Changing a minibinder against an Fe-S metabolism associated domain protein

The binder covered a mostly helical surface on an Fe-S metabolism associated domain protein from Microbacteriaceae. This surface combined hydrophobic side chains and small glycine and alanine residues with polar and charged groups.

Target sequence: MEECQSPVFMFVEVVDGDVHVHAQAPAEAPTSRGFASILAQGLEGLPAEEVLAVPDDYPSTIGLDAAVSPLRMRGMTAMLGRVKRQVRERLAG

Starting sequence of the 67-residue binder: PSKEEKEEEFNELLNRLRARMDEIKKQIKKIKGNSKKAEKRRKRLERLYDLVKEFIILLVKEYRAQQ

Folding the sequences together gives this model.
Amino acid sequence: MEECQSPVFMFVEVVDGDVHVHAQAPAEAPTSRGFASILAQGLEGLPAEEVLAVPDDYPSTIGLDAAVSPLRMRGMTAMLGRVKRQVRERLAG
Amino acid sequence: PSKEEKEEEFNELLNRLRARMDEIKKQIKKIKGNSKKAEKRRKRLERLYDLVKEFIILLVKEYRAQQ
Repeated sequence: MEECQSPVFMFVEVVDGDVHVHAQAPAEAPTSRGFASILAQGLEGLPAEEVLAVPDDYPSTIGLDAAVSPLRMRGMTAMLGRVKRQVRERLAG
Repeated sequence: PSKEEKEEEFNELLNRLRARMDEIKKQIKKIKGNSKKAEKRRKRLERLYDLVKEFIILLVKEYRAQQ
């Protein structure tokens, strides 16, 4: 089942209320890798509440569906969701 | 949607991403001083700028492959 799963590794830390994101994505998925890298660098160091305030459908709100397939849109949305879920988990303790 | 509407939506996406790049440049200019902390933050924002730029290139290639 792991070969059918998301190829993106994402690890999130919350240190003193600030978010730190680590992401790895395979080279054969350059669009997903690009988005994962942007999430990691763009969210790095932000307060947890600012990260959680990013809409779950952010890729759709900026119009990424104009350039990428529905499958890739679901993957990008899922990447953001995984970051936010890990932030919430870290905050809950 | 028509081909013209799809192209307009794609161009609007590119414009939003370019506007984001401009925002990053403005944030870089707001960082004062040459401390190690300031330089580290500046370098992270410069890397983010480059990542968005590369992402635009990838999106253009993806869009053209769908046409």

All structures described here were predicted, and each outcome was computed from those models rather than measured. Each variant was compared with the parent sequence, meaning the best binder up to that point.

The first variant changed leucine 13 to asparagine in the binder's first helix, where the leucine had rested against the target's Gly63 and Leu64. The modelled interface deteriorated. No reliable placement of the binder emerged, perhaps because a polar amide suited this nonpolar contact poorly.

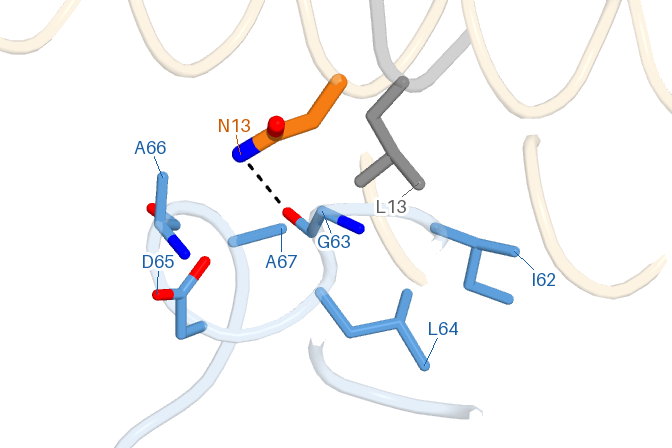
Leucine 13 to asparagine, with the old side chain in gray, the new one in orange and target residues Ile62 to Ala67 in blue. Dashes in these pictures mark polar contacts in a single prediction; the text goes by what most predictions agree on, which may be fewer bonds.

A turn earlier in that helix, glutamate 9 to arginine replaced a residue that only grazed the target's Ala66. The modelled interface improved, and Arg9 entered the parent sequence. The arginine also just brushed Ala66, so its contacts did not explain the gain.

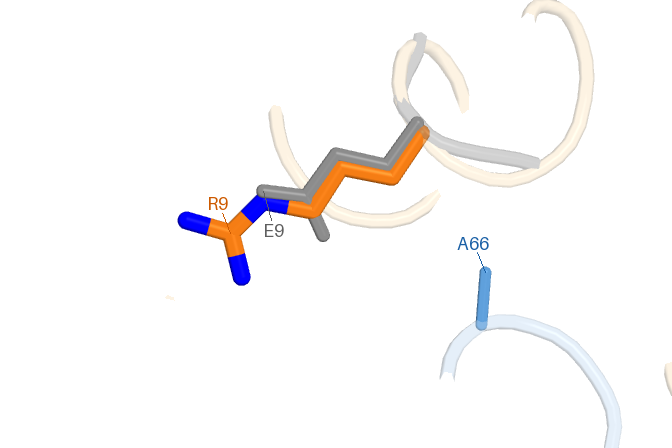
Glutamate 9 to arginine, beside target Ala66.

Leucine 13 to serine again altered the side chain lying against target Gly63 and Leu64. This change made the modelled interface deteriorate. Ser13 formed a hydrogen bond to the Gly63 backbone, but the binder lost others to the backbone of target Ile62 and Ala67. Both polar replacements suggested that position 13 needed hydrophobic bulk.

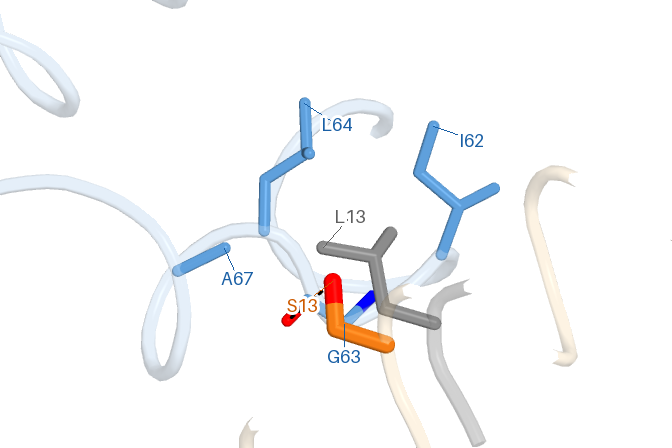
Leucine 13 to serine, with target Ile62, Gly63, Leu64 and Ala67.

In the second helix, arginine 44 to phenylalanine changed a residue that lay against the target's Glu44. The modelled interface deteriorated sharply, and the binder could not be placed with confidence. A nonpolar ring was probably a poor substitute for a flexible, positive side chain near an acidic residue.

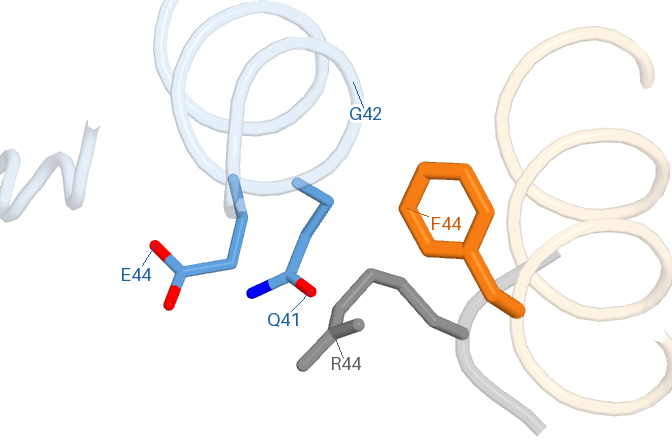
Arginine 44 to phenylalanine, with target Gln41, Gly42 and Glu44.

Near the end of that helix, glutamate 62 to tyrosine replaced the salt-bridge partner of target Arg72. A large deterioration of the modelled interface followed. There was no dependable structure to inspect, although loss of the charge pair was a likely cause.

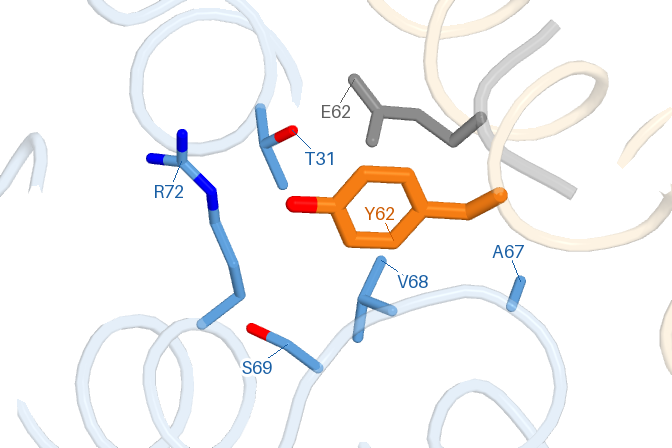
Glutamate 62 to tyrosine, with target Thr31, Ala67, Val68, Ser69 and Arg72.

The next variant combined leucine 51 to alanine with leucine 58 to isoleucine in the second helix. Leu51 had touched target Ser37 and Gln41, and Leu58 had touched Pro30. The modelled interface improved, and both changes were kept. Ala51 met target Ser37 and Ile38, Ile58 met Pro30 and Thr31, and binder Arg47 gained a hydrogen bond to Gln41. The smaller alanine may have made room around Gln41, but this variant could not separate the two changes.

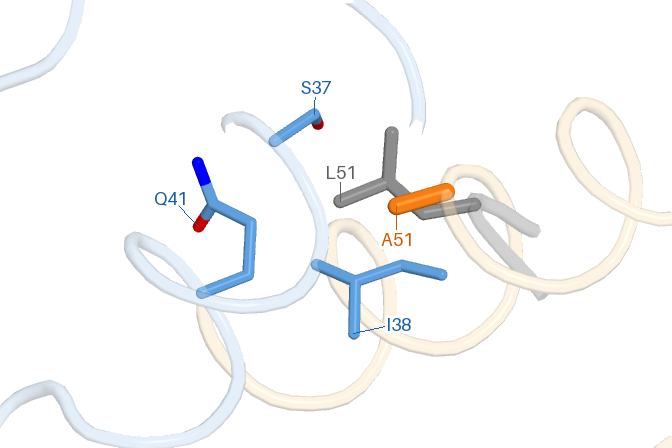
Leucine 51 to alanine, with target Ser37, Ile38 and Gln41.

Phenylalanine 55 to tyrosine added a hydroxyl to a second-helix ring seated among target Gly34, Phe35, Ile38 and Leu64. The modelled interface deteriorated greatly. Tyr55 kept those neighbours and also touched Thr31, while binder Ala51 lost contact with Ile38. The hydroxyl gained no hydrogen bond to the target, and burying it in a largely nonpolar pocket was probably costly.

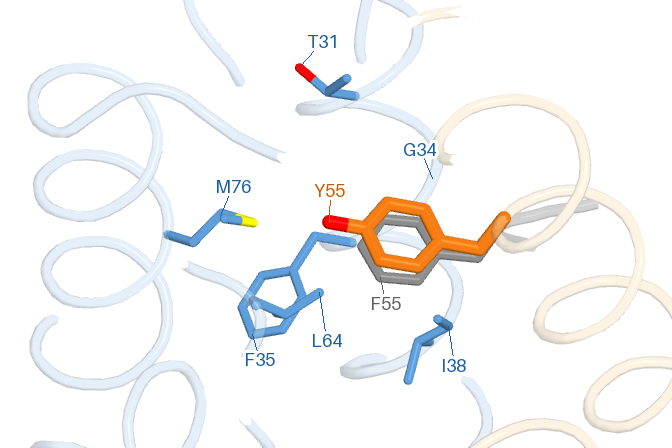
Phenylalanine 55 to tyrosine, among target Thr31, Gly34, Phe35, Ile38, Leu64 and Met76.

In the first helix, arginine 20 to tyrosine changed a residue that scarcely reached target Tyr58. The modelled interface improved greatly, and Tyr20 joined the parent sequence. It formed a hydrogen bond to Tyr58 and lay against both Tyr58 and Ile62, so its ring and polar tip apparently engaged a little-used patch. Contacts also rearranged along the helix. Binder Glu12, Leu13 and Arg16 now reached target Ala66, Ala67 and Gly63, respectively, while binder Phe10 left those alanines and Arg9 lost a salt bridge it had by then formed with target Asp65.

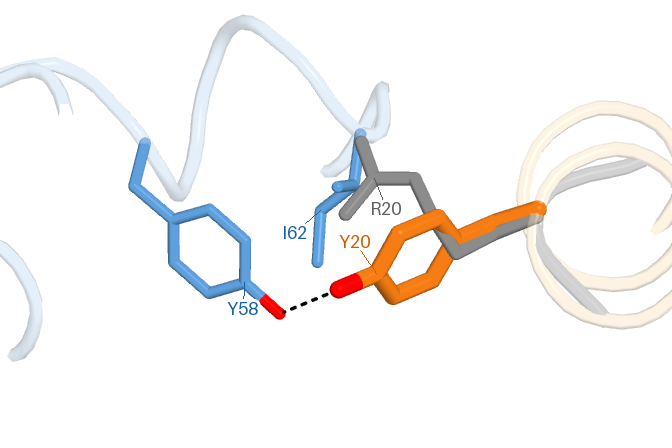
Arginine 20 to tyrosine, with target Tyr58 and Ile62 and the old binder laid onto the new pose.

Arginine 47 to asparagine was then paired with alanine 51 to leucine. Arg47 had been hydrogen-bonded to target Gln41, and Ala51 had touched Ile38 and Gln41. Together the changes caused the modelled interface to deteriorate severely. Asn47 made no consistent contact, and Leu51 lay against target Ser37 and Gln41. Shorter reach at 47, extra bulk at 51 or both could have been responsible.

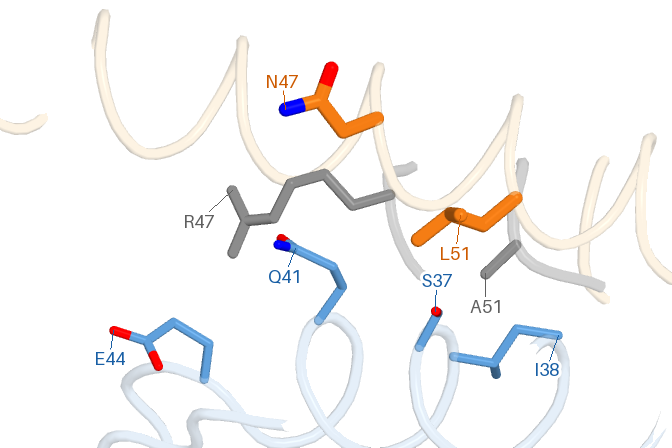
Arginine 47 to asparagine and alanine 51 to leucine, with target Ser37, Ile38, Gln41 and Glu44.

Glutamate 62 to tyrosine was tried again in the current parent sequence, where the glutamate had a hydrogen bond to target Thr31 as well as its salt bridge with Arg72. The modelled interface deteriorated steeply. Tyr62 leaned on target Pro30 and Thr31, but this packing apparently could not replace the polar interactions.

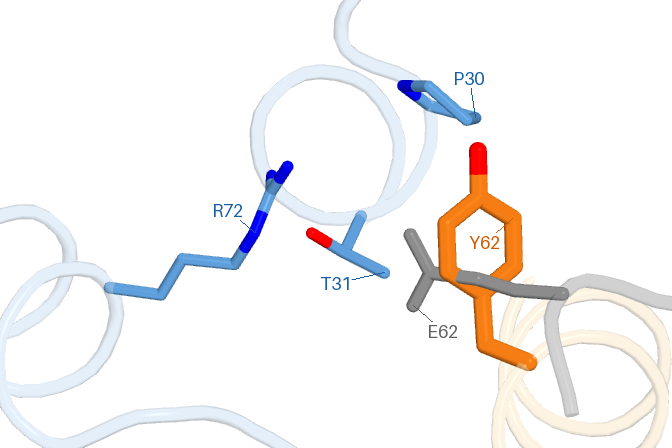
Glutamate 62 to tyrosine, with target Pro30, Thr31 and Arg72.

Isoleucine 58 to valine shortened a side chain that touched target Pro30. The modelled interface was essentially unchanged, and the parent sequence kept isoleucine. Valine still reached Pro30, suggesting that the extra carbon mattered little.

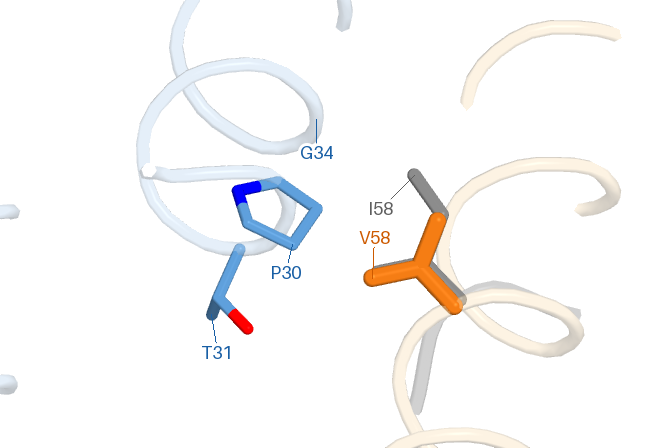
Isoleucine 58 to valine, with target Pro30, Thr31 and Gly34.

Arginine 16 to glutamine changed a first-helix residue that lay along target Ile62 and Gly63 and donated a hydrogen bond to the Thr61 backbone. Here the modelled interface deteriorated strongly. Gln16 only skimmed Ile62, and neighbouring binder Leu17 lost contact with target Ile62 and Leu64. Glutamine was probably too short to do the arginine's work.

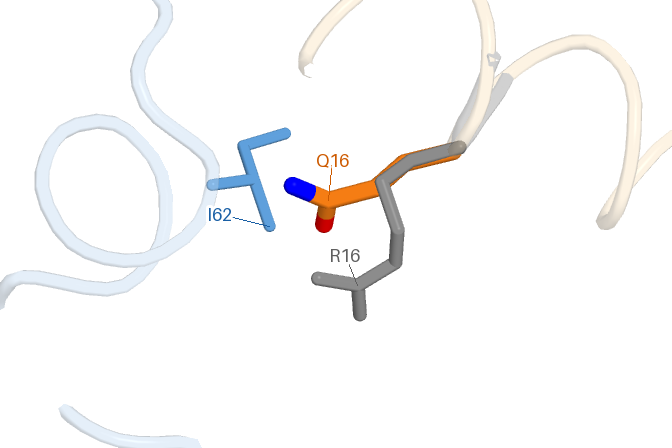
Arginine 16 to glutamine, with target Ile62 and the old binder laid onto the new pose.

Arginine 47 to lysine exchanged one positive side chain for another where the arginine both touched target Gln41 and hydrogen-bonded to it. The modelled interface deteriorated by a wide margin. Lys47 still touched Gln41 but lacked the hydrogen bond, which suggested that the guanidinium group mattered beyond its charge.

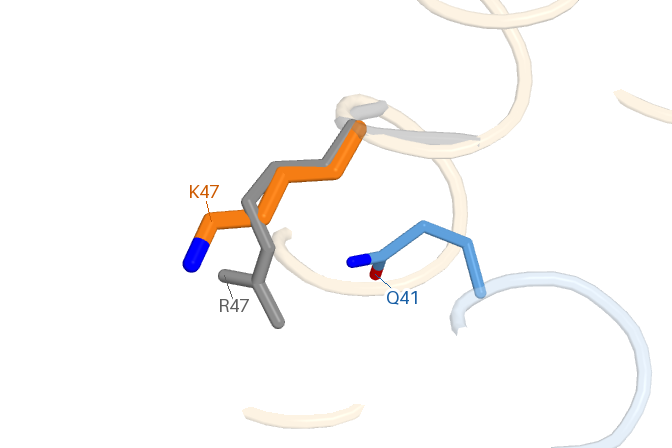
Arginine 47 to lysine, with target Gln41 and the old binder laid onto the new pose.

Alanine 51 to leucine was next made alone, at the position facing target Ile38 and Gln41. The result was a large deterioration of the modelled interface. Leu51 touched Ser37 and Gln41 but not Ile38, and contacts shifted along the binder's first helix. With the change isolated, it seemed likely that a small residue here let this parent sequence sit closely against the target.

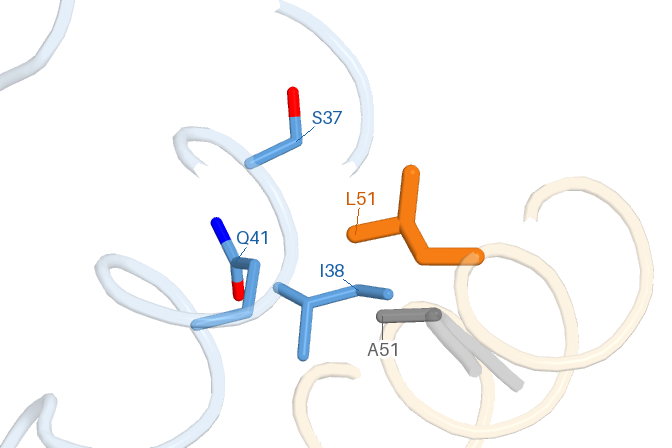
Alanine 51 to leucine, with target Ser37, Ile38 and Gln41.

Another variant joined arginine 44 to lysine with valine 52 to arginine. In the parent sequence, Arg44 touched target Gly42 and Leu46 and hydrogen-bonded to the Gly42 backbone, while Val52 rested on Ile38. The modelled interface deteriorated drastically, leaving no trustworthy arrangement of the complex. A charge beside hydrophobic Ile38 or loss of the backbone hydrogen bond might have explained this, but neither change was made alone.

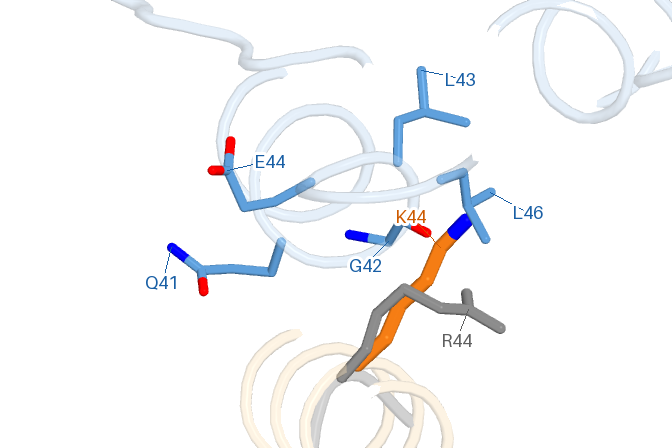
Arginine 44 to lysine, with target residues Gln41 to Glu44 and Leu46 and the variant laid onto the earlier pose.

Arginine 16 to glycine was made at the residue contacting target Thr61, Ile62 and Gly63. The modelled interface deteriorated greatly. Gly16 had no lasting contact with the target, and the binder shifted position. Besides lacking a side chain, glycine may have destabilised the helix.

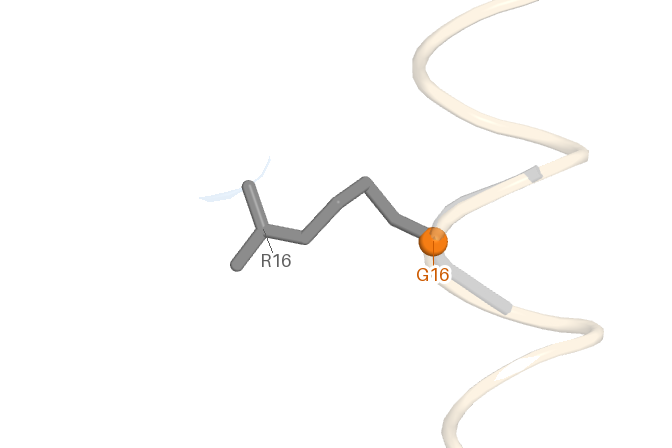
Arginine 16 to glycine, with the old binder laid onto the new pose and no target residue near enough to draw.

The best design overall carried glutamate 9 to arginine, arginine 20 to tyrosine, leucine 51 to alanine and leucine 58 to isoleucine. Its interface was predicted with confidence and was greatly improved over the start.

Final binder sequence: PSKEEKEERFNELLNRLRAYMDEIKKQIKKIKGNSKKAEKRRKRLERLYDAVKEFIIILVKEYRAQQ

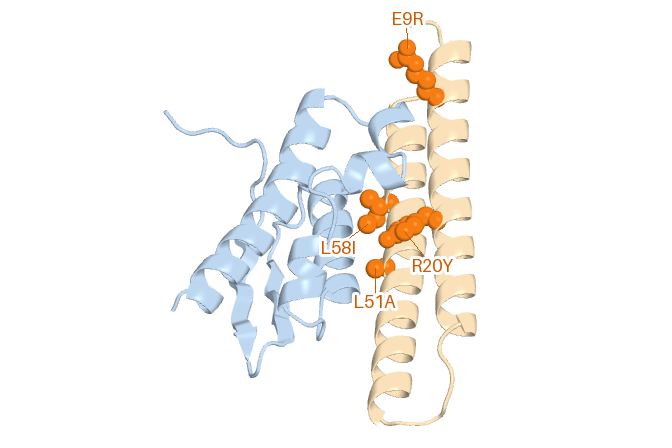
The whole final complex, with the target in pale blue, the binder in pale orange and the side chains that differ from the start as orange spheres.

Against this target, the predictions favored a hydrophobic centre. Binder Phe55 sat among target Gly34, Phe35, Ile38 and Leu64, binder Leu13 and Leu17 covered target Leu64, and binder Leu48 and Val52 met target Ile38. Position 51 did better with a small alanine, whereas position 58 accepted isoleucine or valine against target Pro30.

Around that centre, the predictions favored specific polar partners: tyrosine at 20 for target Tyr58, glutamate at 62 for target Arg72 and Thr31, and arginines at 16, 44 and 47 for the target's Thr61 backbone, Gly42 backbone and Gln41, respectively. Arginine at 9 also helped, for unclear reasons. The models argued against small polar residues at 13, a hydroxyl on the ring at 55, leucine at 51, the aromatic replacements at 44 and 62, and shorter substitutes for the arginines at 16 and 47, including lysine at 47.